Side-chain swaps in a nanobody against a TrkA RCK domain

The starting design is a nanobody (VHH) that sits against the RCK C-terminal domain of the Trk system potassium uptake protein TrkA homolog from Archaeoglobus fulgidus, touching it with all three CDR loops. Every structure and outcome here is a computer prediction, untested by experiment.

Target: MRIETLAEIEGTAVVEVVVRNTRLVGKALKDLPLPKDAIIGAIVRGNECLIPRGDTTIEYEDRLLVFAKWDEIEKIEEIFR

Starting design: QVQLVESGGGLVQAGDSLRLSCAASGRTFSVFAYGWFRQALGKEREFVAVIRAIGGSTYYTDSVKGRFTISRDNAKNTVYLQMNSLKPEDTAVYYCARPKGGSPLSDYSISAVDYWGQGTQVTVSS

Predicted starting complex, target first:
Amino acid sequence: MRIETLAEIEGTAVVEVVVRNTRLVGKALKDLPLPKDAIIGAIVRGNECLIPRGDTTIEYEDRLLVFAKWDEIEKIEEIFR
Amino acid sequence: QVQLVESGGGLVQAGDSLRLSCAASGRTFSVFAYGWFRQALGKEREFVAVIRAIGGSTYYTDSVKGRFTISRDNAKNTVYLQMNSLKPEDTAVYYCARPKGGSPLSDYSISAVDYWGQGTQVTVSS
Repeated sequence: MRIETLAEIEGTAVVEVVVRNTRLVGKALKDLPLPKDAIIGAIVRGNECLIPRGDTTIEYEDRLLVFAKWDEIEKIEEIFR
Repeated sequence: QVQLVESGGGLVQAGDSLRLSCAASGRTFSVFAYGWFRQALGKEREFVAVIRAIGGSTYYTDSVKGRFTISRDNAKNTVYLQMNSLKPEDTAVYYCARPKGGSPLSDYSISAVDYWGQGTQVTVSS
């Protein structure tokens, strides 16, 4: 399972998605092709939880905690698969 | 585009059991709630049951409580409706549905549904 819902806040999903798209590995969060109102709030990497900034880079199999609108969830899954 | 395909409908006698299945396409099945609605001839489509993604919480319309059980298998992208102690008034076309994200469990109307299946007929004879 590469994406799952962790929480719901009115109109917004909090999902955890696994980075499997090797073309995105090493890109900074600010450079990812995310929907404009989607936010990555945390990265779970191994046993550590990172609170990222725009220049934080992603790695293969990172688990990203993403805040997004429900109608953007399919796009987010596609981006990181 | 998510596609929902129901199966398992048929003709049964009152008191019998029947299990409906709904296969969902796509890679985000585990993220969303899924439910069942039904439409009897000459009536409005009505809510039957829903199962959430988080925690697997379920909610049922009053007329099916204790008789119907909704479940899901995320590995198979499939939602089930186990229908026990069937009555003639359960006769309807049963539709699988994906409700809008964030919808309350207790307030599922037709307008709160993003995607519908094509339906499967269940007929319960006395």

Numbering runs sequentially along each chain, with no antibody scheme. In CDR1, the binder's Arg27, Thr28 and Phe32 lie along the target helix bearing Trp70, Ile73, Glu74 and Glu77, and Thr28 hydrogen-bonds to Glu74. Binder Ser30 and Val31 meet the target's N-terminal strand, with Val31 also reaching the helix. In CDR2, Ile54 rests on target residues Thr5 through Glu8, and Arg52 forms a salt bridge with Glu8. CDR3 adds a salt bridge from Arg98 to target Glu74.

Each round is compared with the working design, the best so far, which is initially the starting design. Every swap is in the binder.

Round 1. What happens with Arg98Lys and Gly101Asp, both in CDR3? Result: the pair is computed to be unfavorable and is dropped. Arg98 pairs with target Glu74 and Gly101 only grazes target Trp70, whereas the variant has no reliable placement. Lysine keeps the charge but has fewer hydrogen-bond donors, and aspartate brings negative charge toward an acidic helix. Either could be responsible.

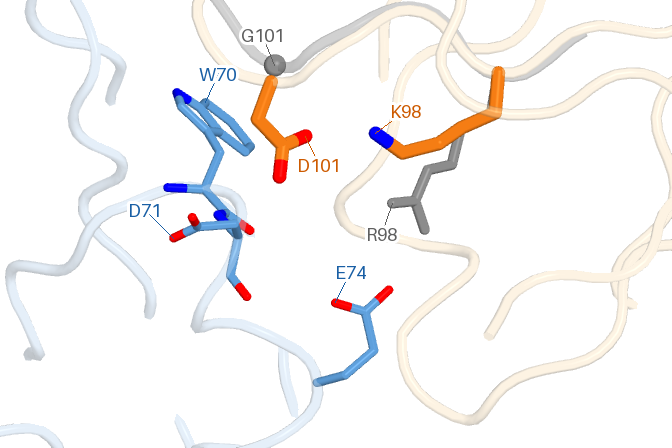
Arg98Lys and Gly101Asp overlaid on the earlier pose near target Trp70, Asp71 and Glu74, with old side chains gray, new ones orange and target residues blue. In every panel, a dashed line is a polar contact in that particular model; the text goes by what most predictions agree on, which may be fewer bonds.

Round 2. How does Gly101Val fare alone? Result: the variant is predicted to bind more weakly, so glycine stays. Valine might in principle turn the faint contact with target Trp70 into hydrophobic packing, but no dependable pose emerges. Its branched side chain may restrict the loop or crowd the tryptophan.

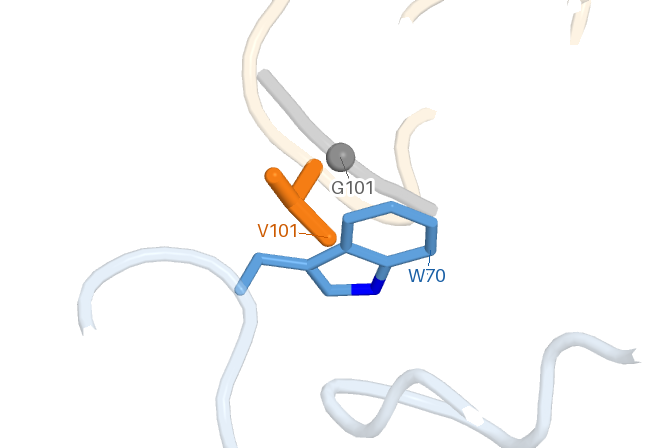
Gly101Val overlaid on the earlier pose beside target Trp70.

Round 3. What about Val31Ile in CDR1 together with Gly101Ser? Result: this is a poorer predicted binder, and neither swap is kept. Val31 nestles among target Ile3, Glu4, Trp70 and Ile73 while its backbone hydrogen-bonds to Thr5, and Gly101 brushes Trp70. The variant cannot be placed with confidence. An extra carbon may crowd the valine's site, though the serine could also contribute.

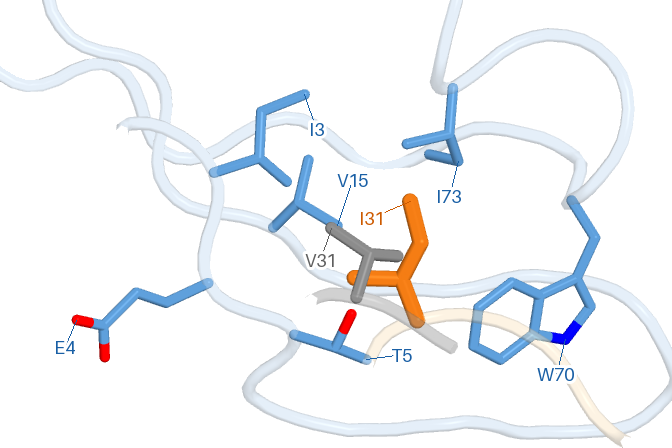
Val31Ile among target Ile3, Glu4, Thr5, Val15, Trp70 and Ile73.

Round 4. Suppose CDR3 receives Gly101Tyr and Gly102Lys? Result: the variant is inferior by the score and is set aside. Both glycines skim target Trp70, and Gly102 also skims Glu8. An aromatic ring and a positive charge look like natural partners for those residues, yet the pose becomes uncertain. Two large side chains may be more than this turn can hold.

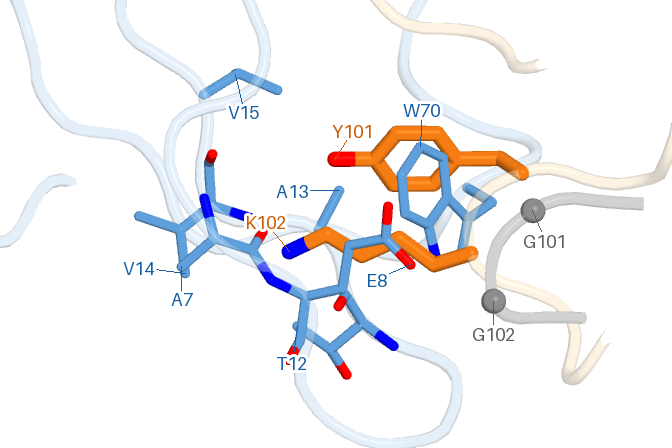
Gly101Tyr and Gly102Lys overlaid on the earlier pose near target Glu8, Val15 and Trp70.

Round 5. What follows from Arg27Ser in CDR1 with Gly101Gln? Result: the combination is computed to be unfavorable, leaving the working design unchanged. Arg27 lies against target Glu77 and Arg81. Serine would remove the repulsion from Arg81 but also the reach to Glu77, while glutamine adds bulk where glycine grazes Trp70. With no trustworthy pose, the two effects cannot be separated.

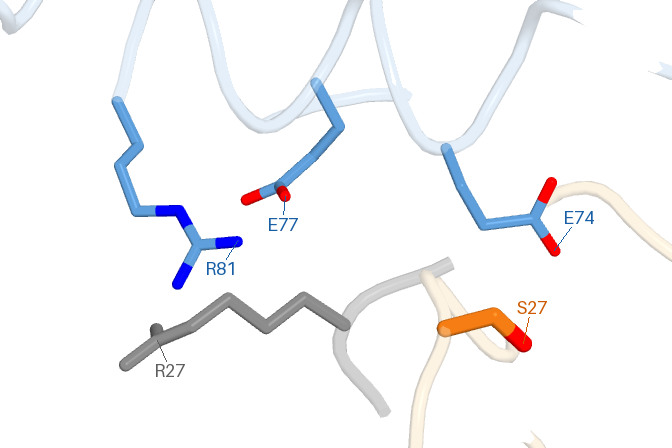
Arg27Ser overlaid on the earlier pose near target Glu74, Glu77 and Arg81.

Round 6. And the single swap Arg27Lys? Result: weaker binding is predicted, and arginine remains. The model no longer settles on a pose, so positive charge alone is evidently insufficient here. Arginine's broad, flat tip may lie against target Glu77 and Arg81 better than lysine's small amino group.

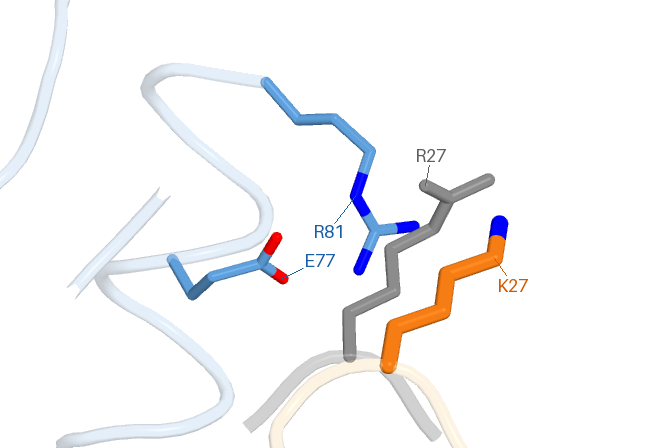
Arg27Lys beside target Glu77 and Arg81.

Round 7. How does the design respond to Val31Leu? Result: it becomes a poorer predicted binder, so valine is retained. Valine's seat between the target's strand and its Trp70 and Ile73 gives way to an uncertain placement. Leucine is also hydrophobic but longer. Together with the isoleucine variant, this suggests a site with little spare room.

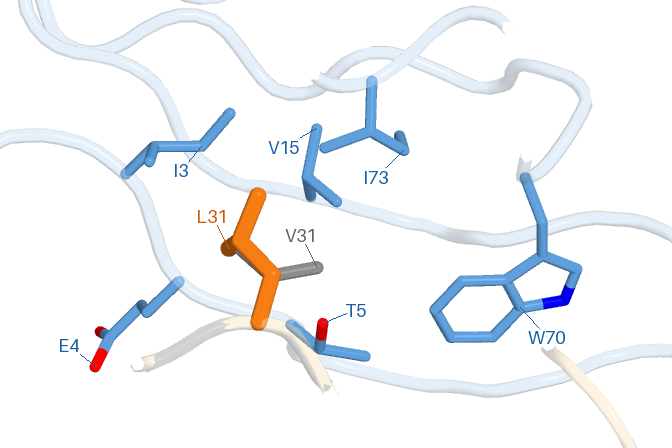
Val31Leu overlaid on the earlier pose among target Ile3, Glu4, Thr5, Val15, Trp70 and Ile73.

Round 8. What does Gly101Tyr do by itself? Result: by the score it is inferior, and it is discarded. No credible pose shows the ring stacking on target Trp70, which the glycine just touches. Tyrosine is thus costly even without the lysine of round 4, plausibly because of its bulk.

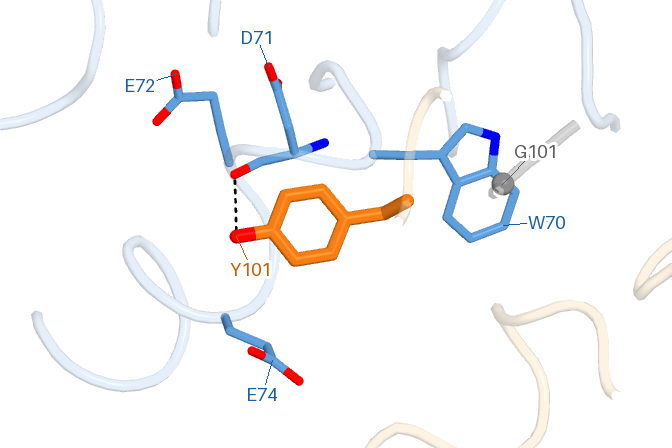
Gly101Tyr near target Trp70, Asp71, Glu72 and Glu74.

Round 9. What if the swap is Gly101Glu? Result: it is computed to be unfavorable and is not adopted. The light touch on target Trp70 is replaced by an unresolved placement. Repulsion from target Asp71 and Glu74 is possible, but uncharged valine and tyrosine also do poorly, so size or loop shape is the more general explanation.

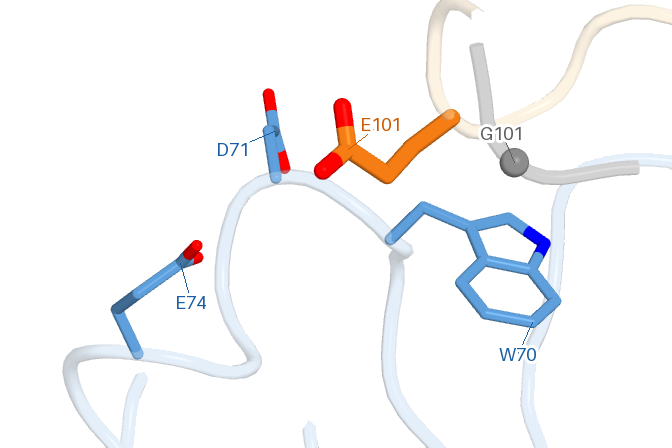
Gly101Glu overlaid on the earlier pose near target Trp70, Asp71 and Glu74.

Round 10. What comes of Gly26Thr, at the start of CDR1? Result: the variant is predicted to bind more tightly and becomes the working design. Neither residue makes a lasting contact with the target, so contacts do not explain the gain. Threonine allows fewer backbone conformations than glycine and may steady the loop.

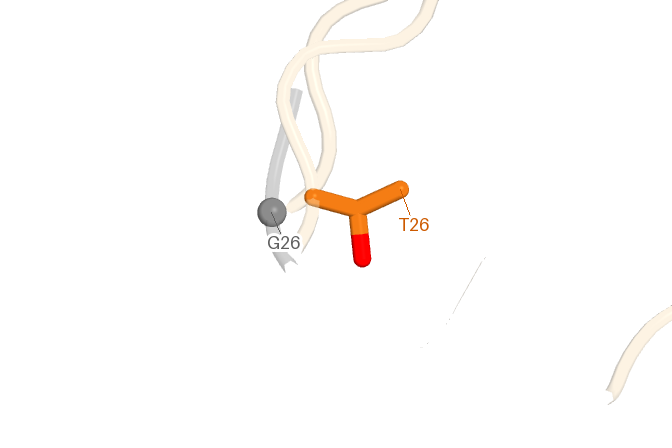
Gly26Thr, with no target residue close enough to be drawn.

Round 11. With Thr26 in place, how does Ile54Val in CDR2 compare? Result: it is about level by the score, and the working design keeps isoleucine. Here Ile54 touches target Thr5, Leu6 and Ala7, while the shorter valine reaches only Thr5 and Leu6. The Ala7 contact appears to be worth little.

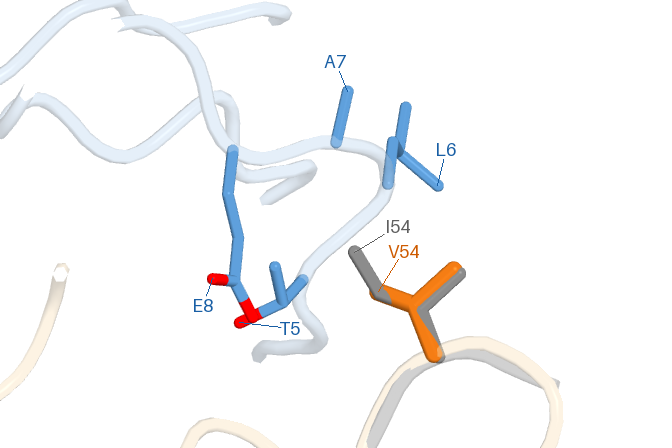
Ile54Val along target Thr5, Leu6, Ala7 and Glu8.

Round 12. And Ile54Val combined with Gly101Ser? Result: this is a far poorer predicted binder, and the pair is rejected. Ile54's packing on the target strand and Gly101's brush with Trp70 give way to no reliable pose. Since valine alone is neutral, suspicion falls on the serine in this setting, or on the combination.

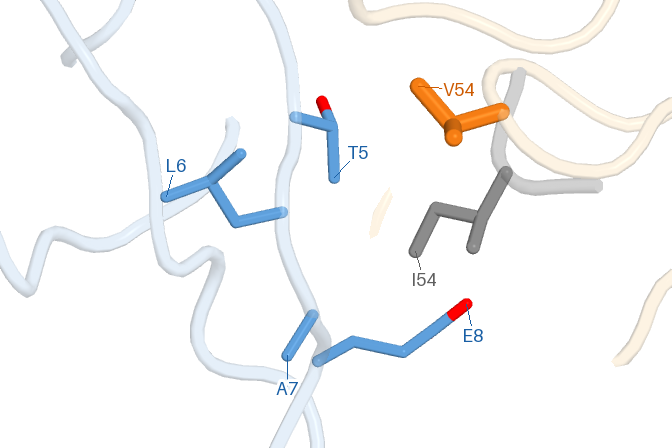
Ile54Val overlaid on the earlier pose along target Thr5, Leu6, Ala7 and Glu8.

Round 13. What about Ile54Val with Ser30Asn in CDR1? Result: the pair is computed to be favorable, and both swaps enter the working design. Ser30 hydrogen-bonds to the backbone of target Ile3, whereas Asn30 lies against Glu4 and makes a backbone-to-backbone hydrogen bond with Thr5. Binder Val31 gains contact with target Val15, and Val54 again touches Thr5 and Leu6. Given round 11, the asparagine is the likelier source of the gain, perhaps by reseating CDR1 along the strand.

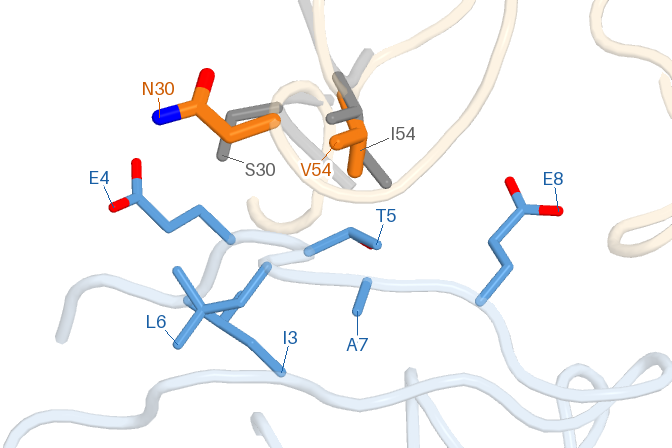
Ser30Asn and Ile54Val along the target stretch from Ile3 to Glu8.

Round 14. How do Gly101Ser and Gly102Ala fare together in CDR3? Result: the variant is superior by the score, and both are carried forward. Where the glycines only skim the target, Ser101 rests on Trp70 and Ala102 on Thr5 and Trp70. Binder Thr28 recovers its hydrogen bond to target Glu74. In exchange, the binder loses Asn30's backbone bond to Thr5, Val31's contact with Val15 and Phe32's with Glu74. Small side chains seem to fill the space beside the tryptophan without crowding it. Neither swap is isolated, and Ser101 also appears in two poorer variants, so its value probably depends on the residues accompanying it.

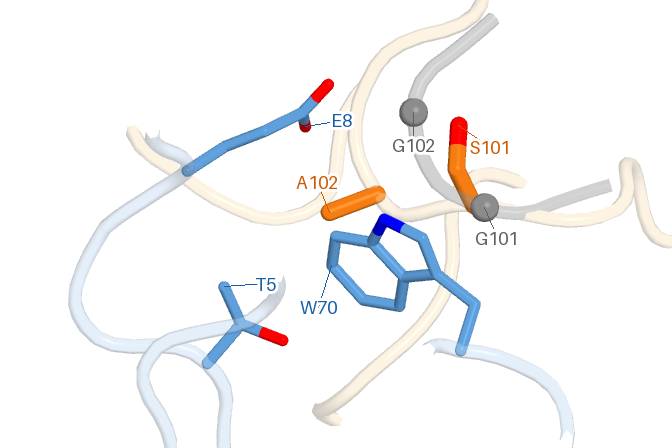
Gly101Ser and Gly102Ala near target Thr5, Glu8 and Trp70, with the old binder overlaid on the new pose.

Round 15. What is the effect of Ser103Gly and Ile110Val, further along CDR3? Result: the variant is predicted to bind more weakly, so both are left out. Ser103's faint contact with target Glu8 disappears, and binder Ala102 loses its packing on target Thr5. Position 110 has no stable target contact with either residue. Glycine may loosen the loop, or valine may support it less well.

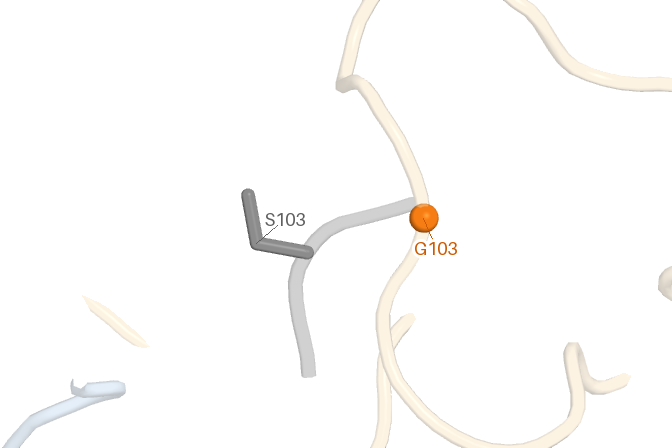
Ser103Gly, with the old binder overlaid on the new pose and no target residue close enough to be drawn.

Round 16. Suppose the swaps are Arg27Tyr in CDR1 and Asp107Glu in CDR3? Result: predicted binding is essentially unchanged, and the working design stands. Arg27 by now forms a salt bridge with target Glu77 while still lying near the like-charged Arg81. Tyrosine packs against both, giving up attraction and repulsion alike, which may roughly cancel. Neither residue at 107 holds a target contact. A broad, flat side chain may matter more at 27 than charge does.

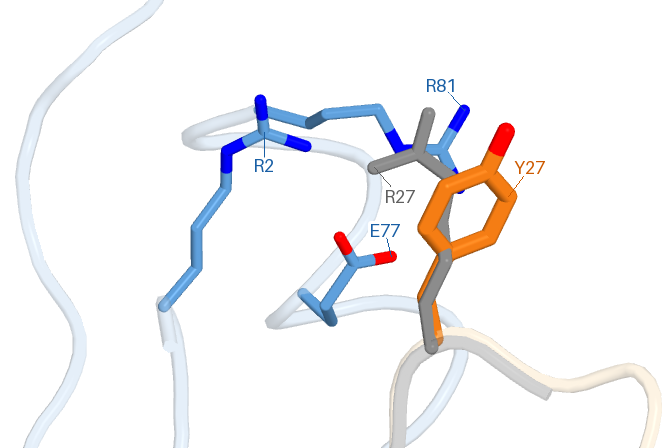
Arg27Tyr near target Arg2, Glu77 and Arg81.

Round 17. What happens with Val54Pro in CDR2 and Leu105Lys in CDR3? Result: the pair is computed to be strongly unfavorable and is dropped. Val54 rests on target Thr5 and Leu105 has no consistent target contact, while the variant has no convincing pose. Proline could distort CDR2, and lysine could disturb hydrophobic packing within the binder, but the round does not distinguish them.

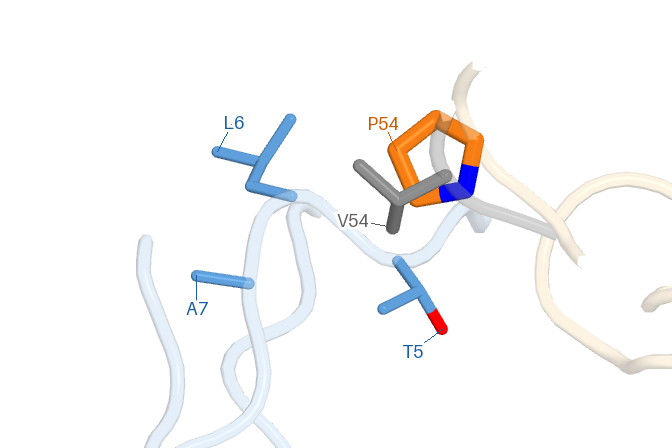
Val54Pro overlaid on the earlier pose near target Thr5, Leu6 and Ala7.

The best design overall comes from round 14 and carries Gly26Thr, Ser30Asn, Ile54Val, Gly101Ser and Gly102Ala. It is a far better predicted binder than the start, although confidence in its modelled interface is only moderate.

Final design: QVQLVESGGGLVQAGDSLRLSCAASTRTFNVFAYGWFRQALGKEREFVAVIRAVGGSTYYTDSVKGRFTISRDNAKNTVYLQMNSLKPEDTAVYYCARPKSASPLSDYSISAVDYWGQGTQVTVSS

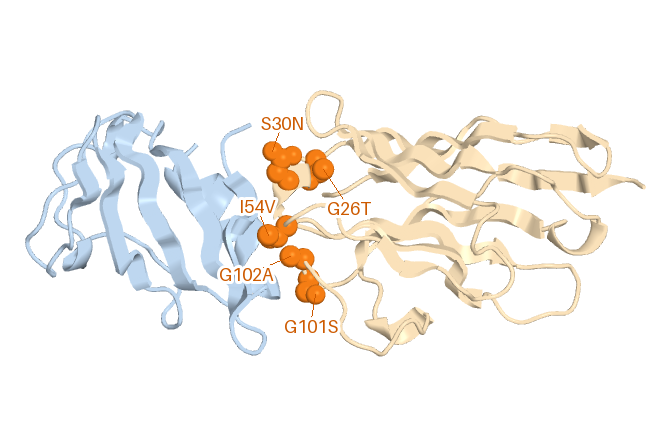
The final complex, with the target pale blue, the binder pale orange and the side chains that differ from the start as orange spheres.

What, then, does this target want? The predictions favor a binder that spans its N-terminal strand and the helix from Trp70 to Glu77, with CDR1 carrying most of the interface. At the center they favor a compact hydrophobic Val31, touching both surfaces and hydrogen-bonding through its backbone to target Thr5, beside an aromatic Phe32 on Trp70 and Ile73. The acidic helix is met by binder Thr28 and Arg98 at Glu74, and by Arg27 at Glu77, where tyrosine appears to serve about as well. Along the strand, the favored binder residues are a polar Asn30 against Met1 and Glu4 and a modest hydrophobic side chain at 54 against Thr5. Small Ser101 and Ala102, taken together, cover target Trp70, and Thr26 helps without steady contact.

The predictions argue against lysine at binder position 27, anything larger than valine at 31, and bulky or acidic residues at 101. Lysine at 98, 102 or 105, proline at 54, serine at 27, glycine at 103 and valine at 110 also call for caution, though each appears only alongside another swap.